The target is a VWFA domain-containing protein from Anisakis simplex.

Target sequence: MVAGECKKTPVDVLFLVDITTDNNKVFEAQQKKIVETIRHLSGSGFVSDARFGIIVFNQRPLLLVPLTSPRAKVLERMITEVAKIKARRNLETSPARAFDLAATHLNAHKRDDAKRLVMLVHNGHSTDLIAETMESR

Starting nanobody, numbered sequentially: EVQLVESGGGQVETGGSLRLSCQASGSTFSIVLMAWFRQRPGKEREFVATIFIRNGGTTYGSSVKGRFTISRDNAKSTVYLQMNSLKPEDTAVYYCYAFYKLRRSWGQGTQVTVSS

Predicted complex (target, then binder):
């Protein structure tokens, strides 16, 4: 504890965005939820150095915004990147491959004092479903 | 760590059914999702099905959707793949996969052979 204040924590967040959907309204709501989450974490009193990344996926993942990108730390650029993501009607999706790429990327760029989060934007029937993975150590 | 053991593979005729099991052991409470992949002769490993442990959500590869069902029994730390209406092209080694704590585990695989 420094000066009687609780220490703020750096955070690395990867959004895994399933782009396989036939419902554009749900996908647009999910994009808004991502933006809301980024704003919330960036403005939180408990977060001190957030980096945001984006993996988009169908049957194969693509690292759209790496955590090491200058964009990863700039709220307005992240909002722009999220708005650019296009959903595509597609029947195949592999969340397992997306999570695997997320783990590889987070481990390769680990910051020792940061919490690491993976947030899934699920292709499905709920706009509020974001799975969270907390890593200790 | 998480260890995975598949079972239930075997030989079946076209149109038949099999049920694969994958039992997880170790730090199973940390598993985020489990999945099945398969490797057909001469092909790369391909996605079959995913189940998210927390909410039970599922996804399927297009070649198996409507014929295969992934399910779970959390009390036994076990995931199942019910394979119906089997075709010769479903012949493959089926692998169980688990993602947990930014790590992954694979099973050793179980052979499924579908004869004409």
């Amino acid at each position: 504890m420094v000066a009687g204040e609780c220490k703020k924590t750096p955070v690395d967040v990867l959004f895994l965005v399933d782009i396989t959907t036939d419902n554009n309204k749900v996908f647009e709501a999910q994009q808004k939820k991502i933006v809301e989450t980024i704003r919330h974490l960036s403005g939180s009193g408990f977060v001190s150095d957030a980096r945001f990344g984006i993996i988009v996926f169908n049957q194969r993942p693509l690292l759209l915004v790496p955590l090491t990108s200058p964009r990863a730390k700039v709220l307005e650029r992240m909002i722009t990147e999220v708005a650019k993501i296009k959903a595509r009607r597609n029947l195949e999706t592999s969340p397992a491959r997306a999570f695997d790429l997320a783990a590889t990327h987070l481990n390769a760029h680990k910051r020792d004092d940061a919490k690491r989060l993976v947030m899934l934007v699920h292709n499905g029937h709920s706009t509020d479903l974001i799975a969270e993975t907390m890593e200790s150590r | 760590e998480v260890q995975l053991v598949e079972s239930g593979g075997g030989q079946v005729e076209t149109g038949g059914s099999l049920r694969l099991s994958c039992q997880a052991s170790g730090s199973t409470f940390s598993i985020v999702l489990m999945a099945w992949f398969r490797q057909r002769p001469g092909k790369e490993r391909e996605f079959v099905a995913t189940i998210f442990i927390r909410n039970g959500g599922t996804t399927y590869g297009s070649s198996v959707k409507g014929r295969f069902t992934i399910s779970r029994d959390n009390a036994k730390s076990t995931v199942y793949l019910q394979m119906n209406s089997l075709k010769p092209e479903d012949t493959a080694v089926y692998y169980c996969y688990a993602f947990y704590k930014l790590r992954r585990s694979w099973g050793q695989g179980t052979q499924v052979t579908v004869s004409s």

All structures and outcomes here are computed, not measured.

## Design 1

Problem: Does changing the binder's phenylalanine 99 to leucine and arginine 104 to histidine strengthen predicted binding over the starting template?

Solution: No, it weakens sharply, with no reliable pose. In the template, these CDR3 residues grip a target helix: Phe99 touches target Phe99 and Ala103, and Arg104 forms a salt bridge with Asp100. Either loss could matter. The template stays until a design beats it.

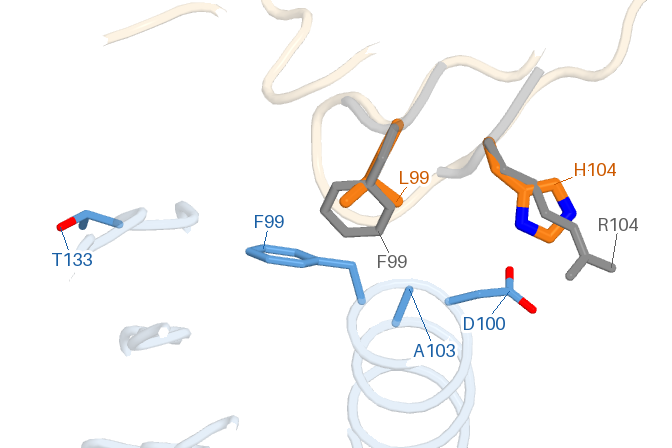
Leu99 and His104 near target Phe99 and Asp100, with old side chains gray, new ones orange and target residues blue. In every panel, a dashed line is a polar contact in that particular model; the text goes by what most predictions agree on, which may be fewer bonds.

## Design 2

Problem: Does changing valine 32 to isoleucine, leucine 33 to methionine and phenylalanine 52 to leucine sacrifice predicted strength?

Solution: Yes, and the pose becomes uncertain. All three original residues touch target Phe99, suggesting that this greasy patch needs the right shapes as well as hydrophobicity.

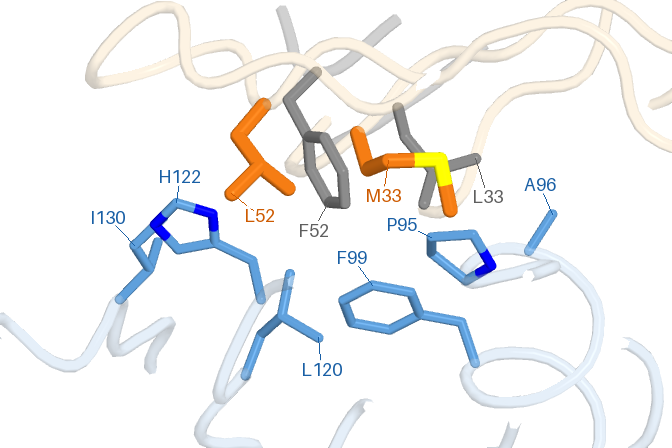
Leu52 and Met33 near target Pro95, Phe99 and Leu120.

## Design 3

Problem: What is the net predicted effect of changing asparagine 55 to glycine and glycine 57 to arginine?

Solution: A gain, making this the template. Neither CDR2 position previously held a steady contact, but Arg57 now rests against target His122. That added reach may help, though Gly55 could also contribute.

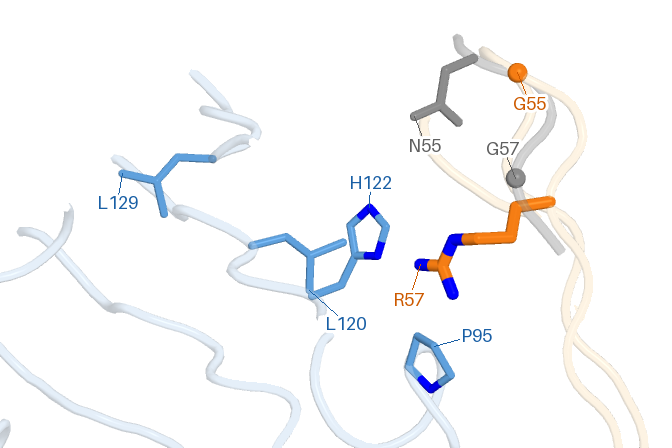
Arg57 and Gly55 near target Leu120 and His122.

## Design 4

Problem: Is the design with phenylalanine 52 to leucine and arginine 104 to leucine predicted to bind more strongly?

Solution: No, far more weakly, without a dependable pose. It gives up both the ring covering target Pro95, Phe99 and Leu120 and the charge paired with target Asp100.

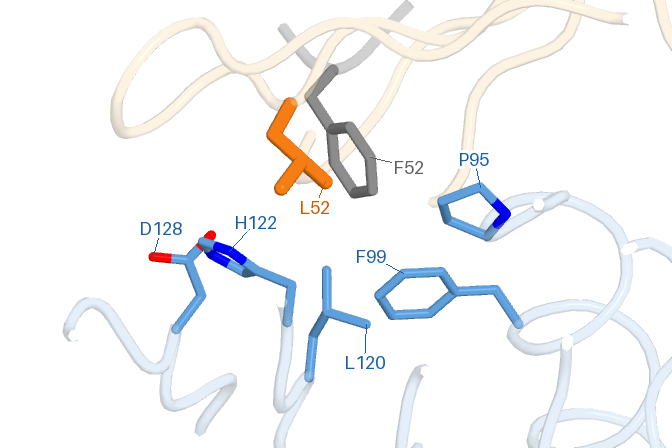
Leu52 near target Pro95, Phe99 and Leu120.

## Design 5

Problem: Does phenylalanine 99 to aspartate make a stronger or weaker predicted binder?

Solution: Much weaker, with no convincing pose. A carboxylate probably fits poorly where the ring met target Phe99 and Ala103, especially beside the negative Asp100.

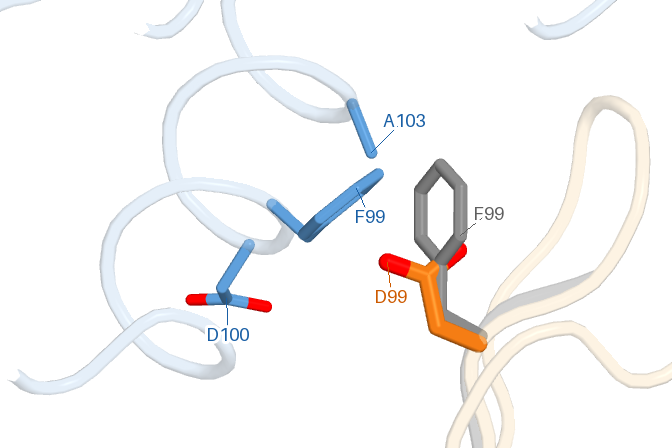
Asp99 overlaid on the template's pose near target Phe99, Asp100 and Ala103.

## Design 6

Problem: Is valine 32 to histidine with threonine 50 to tyrosine a predicted improvement?

Solution: No, a step backward. His32 trades target Phe99 and Glu132 for Met134, while Tyr50 reaches Pro95 and Leu120. The pose shifts, perhaps to accommodate the bulk. Binder Glu44 gains salt bridges, but Leu33, Phe37 and Phe52 each lose a contact.

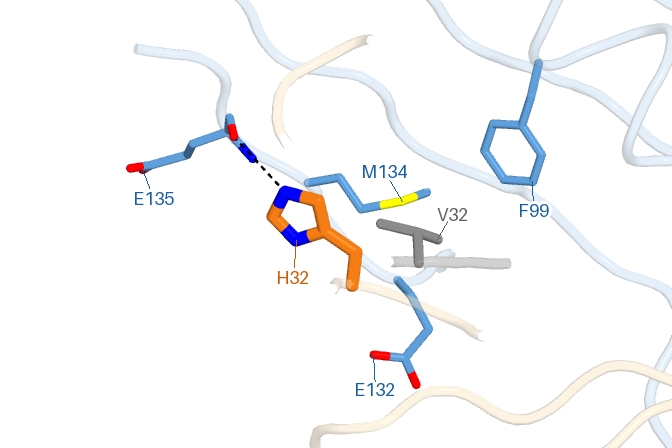
His32 near target Phe99, Glu132 and Met134.

## Design 7

Problem: Does tyrosine 97 to arginine bring about stronger predicted binding?

Solution: Yes, and this becomes the template. Tyrosine merely leaned against target Asp100, whereas arginine forms a salt bridge with it. This apparently outweighs the contacts that binder Phe37 and Arg45 lose with the target's own Arg97.

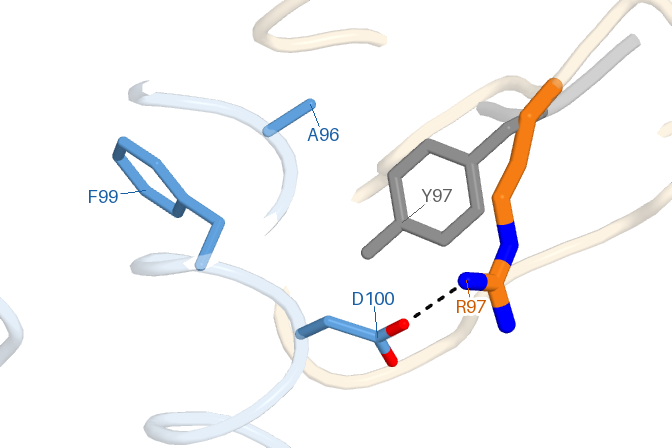
Binder Arg97 near target Ala96, Phe99 and Asp100.

## Design 8

Problem: Does changing threonine 50 to tyrosine, threonine 59 to methionine and arginine 104 to asparagine cost predicted strength?

Solution: Yes, a great deal, and no clear pose emerges. Methionine cannot reproduce the hydroxyl hydrogen bond from Thr59 to target Thr93's backbone, and asparagine has no charge for Asp100. Tyr50 may add crowding.

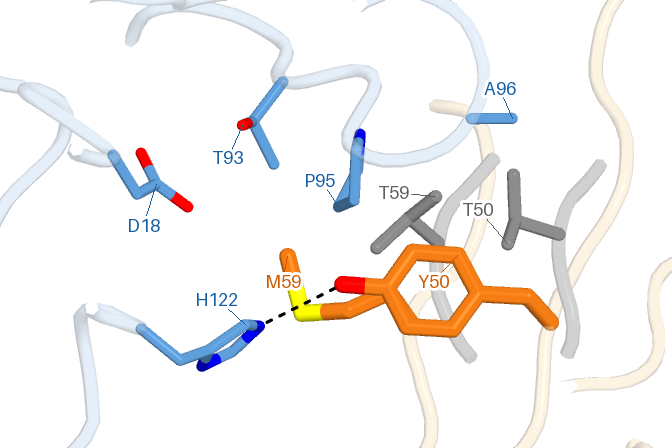
Met59 and Tyr50 near target Thr93, Pro95 and Ala96.

## Design 9

Problem: What is the net predicted effect of phenylalanine 99 to tryptophan with leucine 102 to methionine?

Solution: A large loss. Trp99 keeps the old ring's contacts and adds a hydrogen bond to target Asp100, while Met102 trades Ala103 and Met134 for Val118. However, binder Val32 loses target Phe99 and Leu33 loses Ala96, so the larger ring may disturb CDR1.

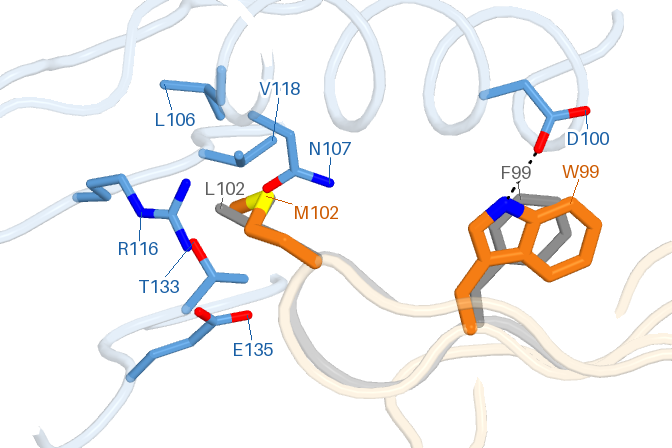
Trp99 and Met102 near target Asp100, Leu106 and Val118.

## Design 10

Problem: Is leucine 102 to methionine alone predicted to bind more strongly?

Solution: No, more weakly. Met102 again swaps target Ala103 for Val118, and binder Phe52 loses target Phe99. The milder decline suggests that tryptophan adds to the loss in Design 9.

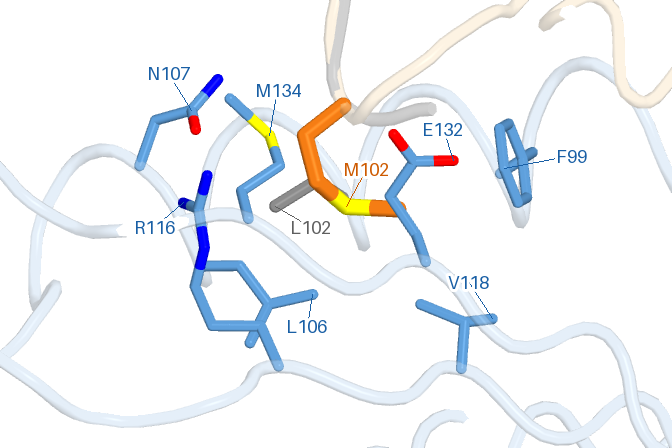
Met102 near target Leu106, Arg116 and Val118.

## Design 11

Problem: Do phenylalanine 52 to lysine, phenylalanine 99 to isoleucine and leucine 102 to valine make a stronger or weaker predicted binder?

Solution: Far weaker, with no trustworthy pose. Both rings flanking target Phe99 disappear, and valine may be too short to reach target Leu106 as leucine did.

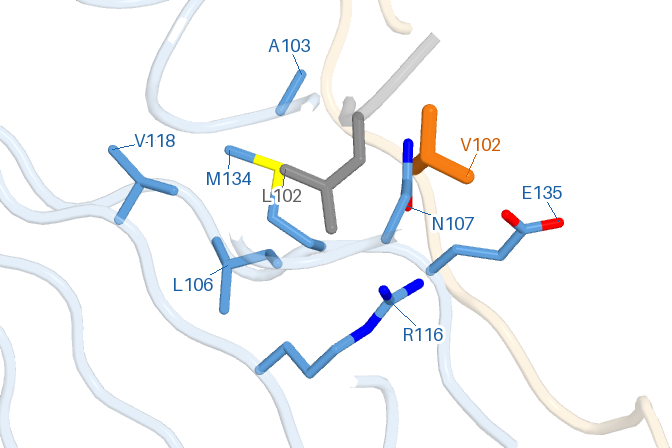
Val102 overlaid on the template's pose near target Ala103, Leu106 and Arg116.

## Design 12

Problem: Is arginine 97 to tyrosine, with phenylalanine 99 to tryptophan and leucine 102 to methionine, a predicted improvement?

Solution: Yes, and it becomes the template. Tyr97 hydrogen-bonds to target Asp100 in place of the salt bridge. Trp99 now hydrogen-bonds to target Phe99's backbone and reaches Ala103 and Val118, while Met102 lies against the strand from Arg116 to Val118. Binder Phe37 and Arg45 regain target Arg97.

Only position 97 separates this from Design 9, so the same pair fares very differently depending on its neighbor. Tyrosine seems to let tryptophan settle into a better position.

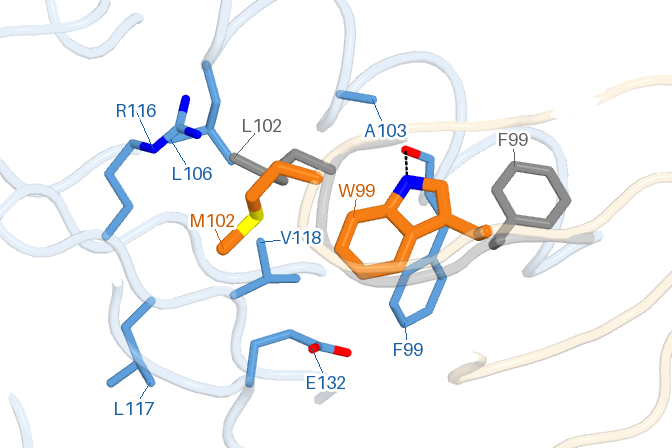
Trp99 and Met102 near target Phe99, Ala103 and Val118.

## Design 13

Problem: Do leucine 33 to isoleucine, tryptophan 99 to lysine and arginine 104 to asparagine strengthen predicted binding?

Solution: No, it falls steeply and the pose is unresolved. Likely causes include putting a charge where the ring met target Phe99 and Val118, and losing Arg104's salt bridge to Asp100.

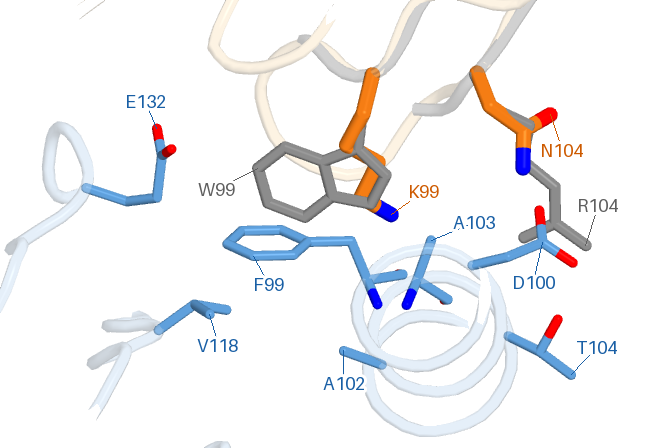
Lys99 and Asn104 overlaid on the template's pose near target Phe99, Asp100 and Thr104.

## Design 14

Problem: Does tyrosine 97 to lysine sacrifice predicted strength?

Solution: Yes, despite a new salt bridge to target Asp100. Binder Trp99 turns toward Ala96 and Asp100, as in Design 9, and Leu33, Phe37 and Arg45 lose contacts. A positive charge here seems to suit a neighboring phenylalanine better than a tryptophan.

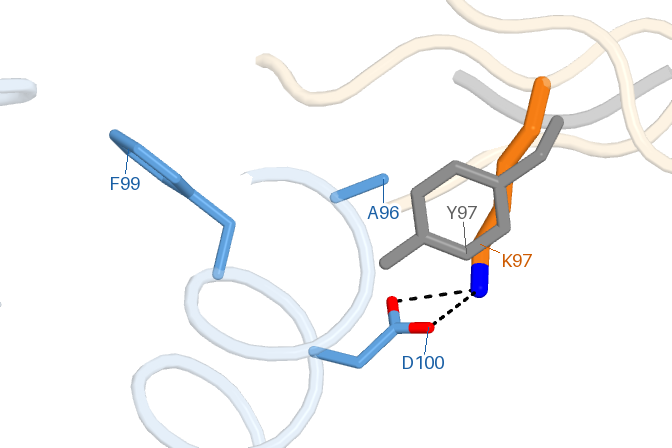
Lys97 near target Ala96, Phe99 and Asp100.

## Design 15

Problem: What is the net predicted effect of alanine 35 to valine, phenylalanine 52 to leucine and tyrosine 97 to glutamine?

Solution: A large loss, with no credible pose. The rings against target Pro95 and Asp100 are gone, and valine may crowd Ala96, which alanine only grazed.

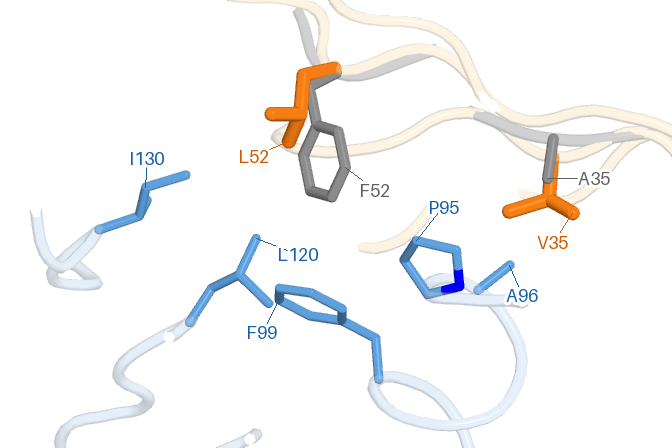
Leu52 and Val35 overlaid on the template's pose near target Pro95, Ala96 and Phe99.

## Design 16

Problem: Is the design with leucine 33 to isoleucine and arginine 57 to leucine predicted to bind more strongly?

Solution: No, more weakly. Ile33 keeps target Ala96 and Phe99. Leu57 still touches His122 but cannot form arginine's hydrogen bond to it, a plausible though unisolated cause.

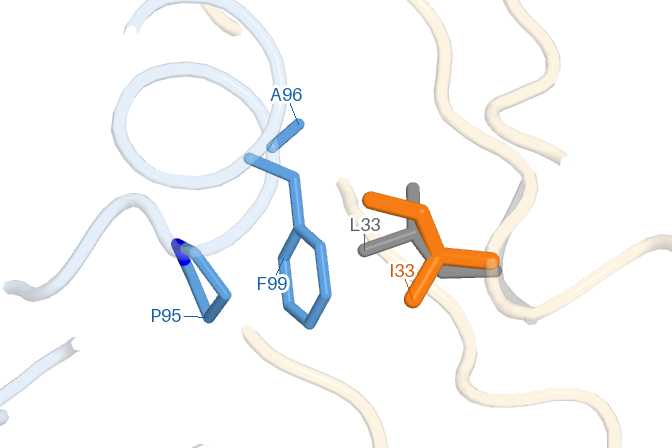
Ile33 near target Pro95, Ala96 and Phe99.

## What the predictions favor

Design 12 is the best overall, predicted to bind far better than the start and with a confident pose. It carries asparagine 55 to glycine, glycine 57 to arginine, phenylalanine 99 to tryptophan and leucine 102 to methionine.

Final sequence: EVQLVESGGGQVETGGSLRLSCQASGSTFSIVLMAWFRQRPGKEREFVATIFIRGGRTTYGSSVKGRFTISRDNAKSTVYLQMNSLKPEDTAVYYCYAWYKMRRSWGQGTQVTVSS

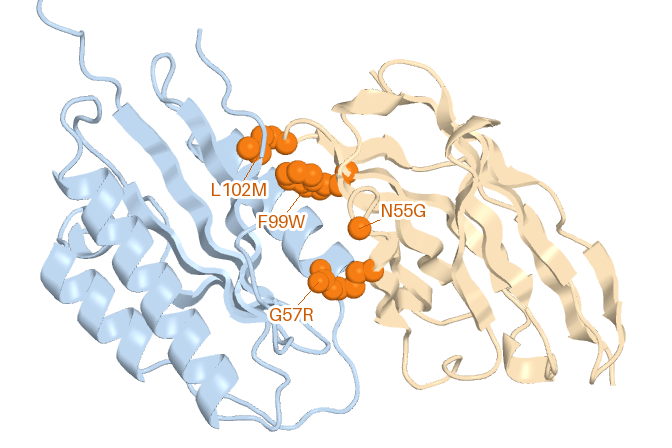
The final complex, with the target pale blue, the binder pale orange and changed side chains as orange spheres.

The predictions favor hydrophobic cover around target Pro95, Ala96 and Phe99, supplied by binder Leu33, Phe52 and an aromatic ring at 99. They also favor polar partners nearby: binder Arg104 for target Asp100, Arg57 for His122 and Thr59 beside Thr93. Support for Leu33, Phe52, Arg57, Thr59 and Arg104 comes only from combined substitutions.

Binder positions 97, 99 and 102 are best chosen together: arginine helps alongside phenylalanine and leucine, while tryptophan and methionine do best with tyrosine. The predictions discourage charge at binder position 99, removing the ring at 52 or the charge at 104, and, more tentatively, bulk at 50.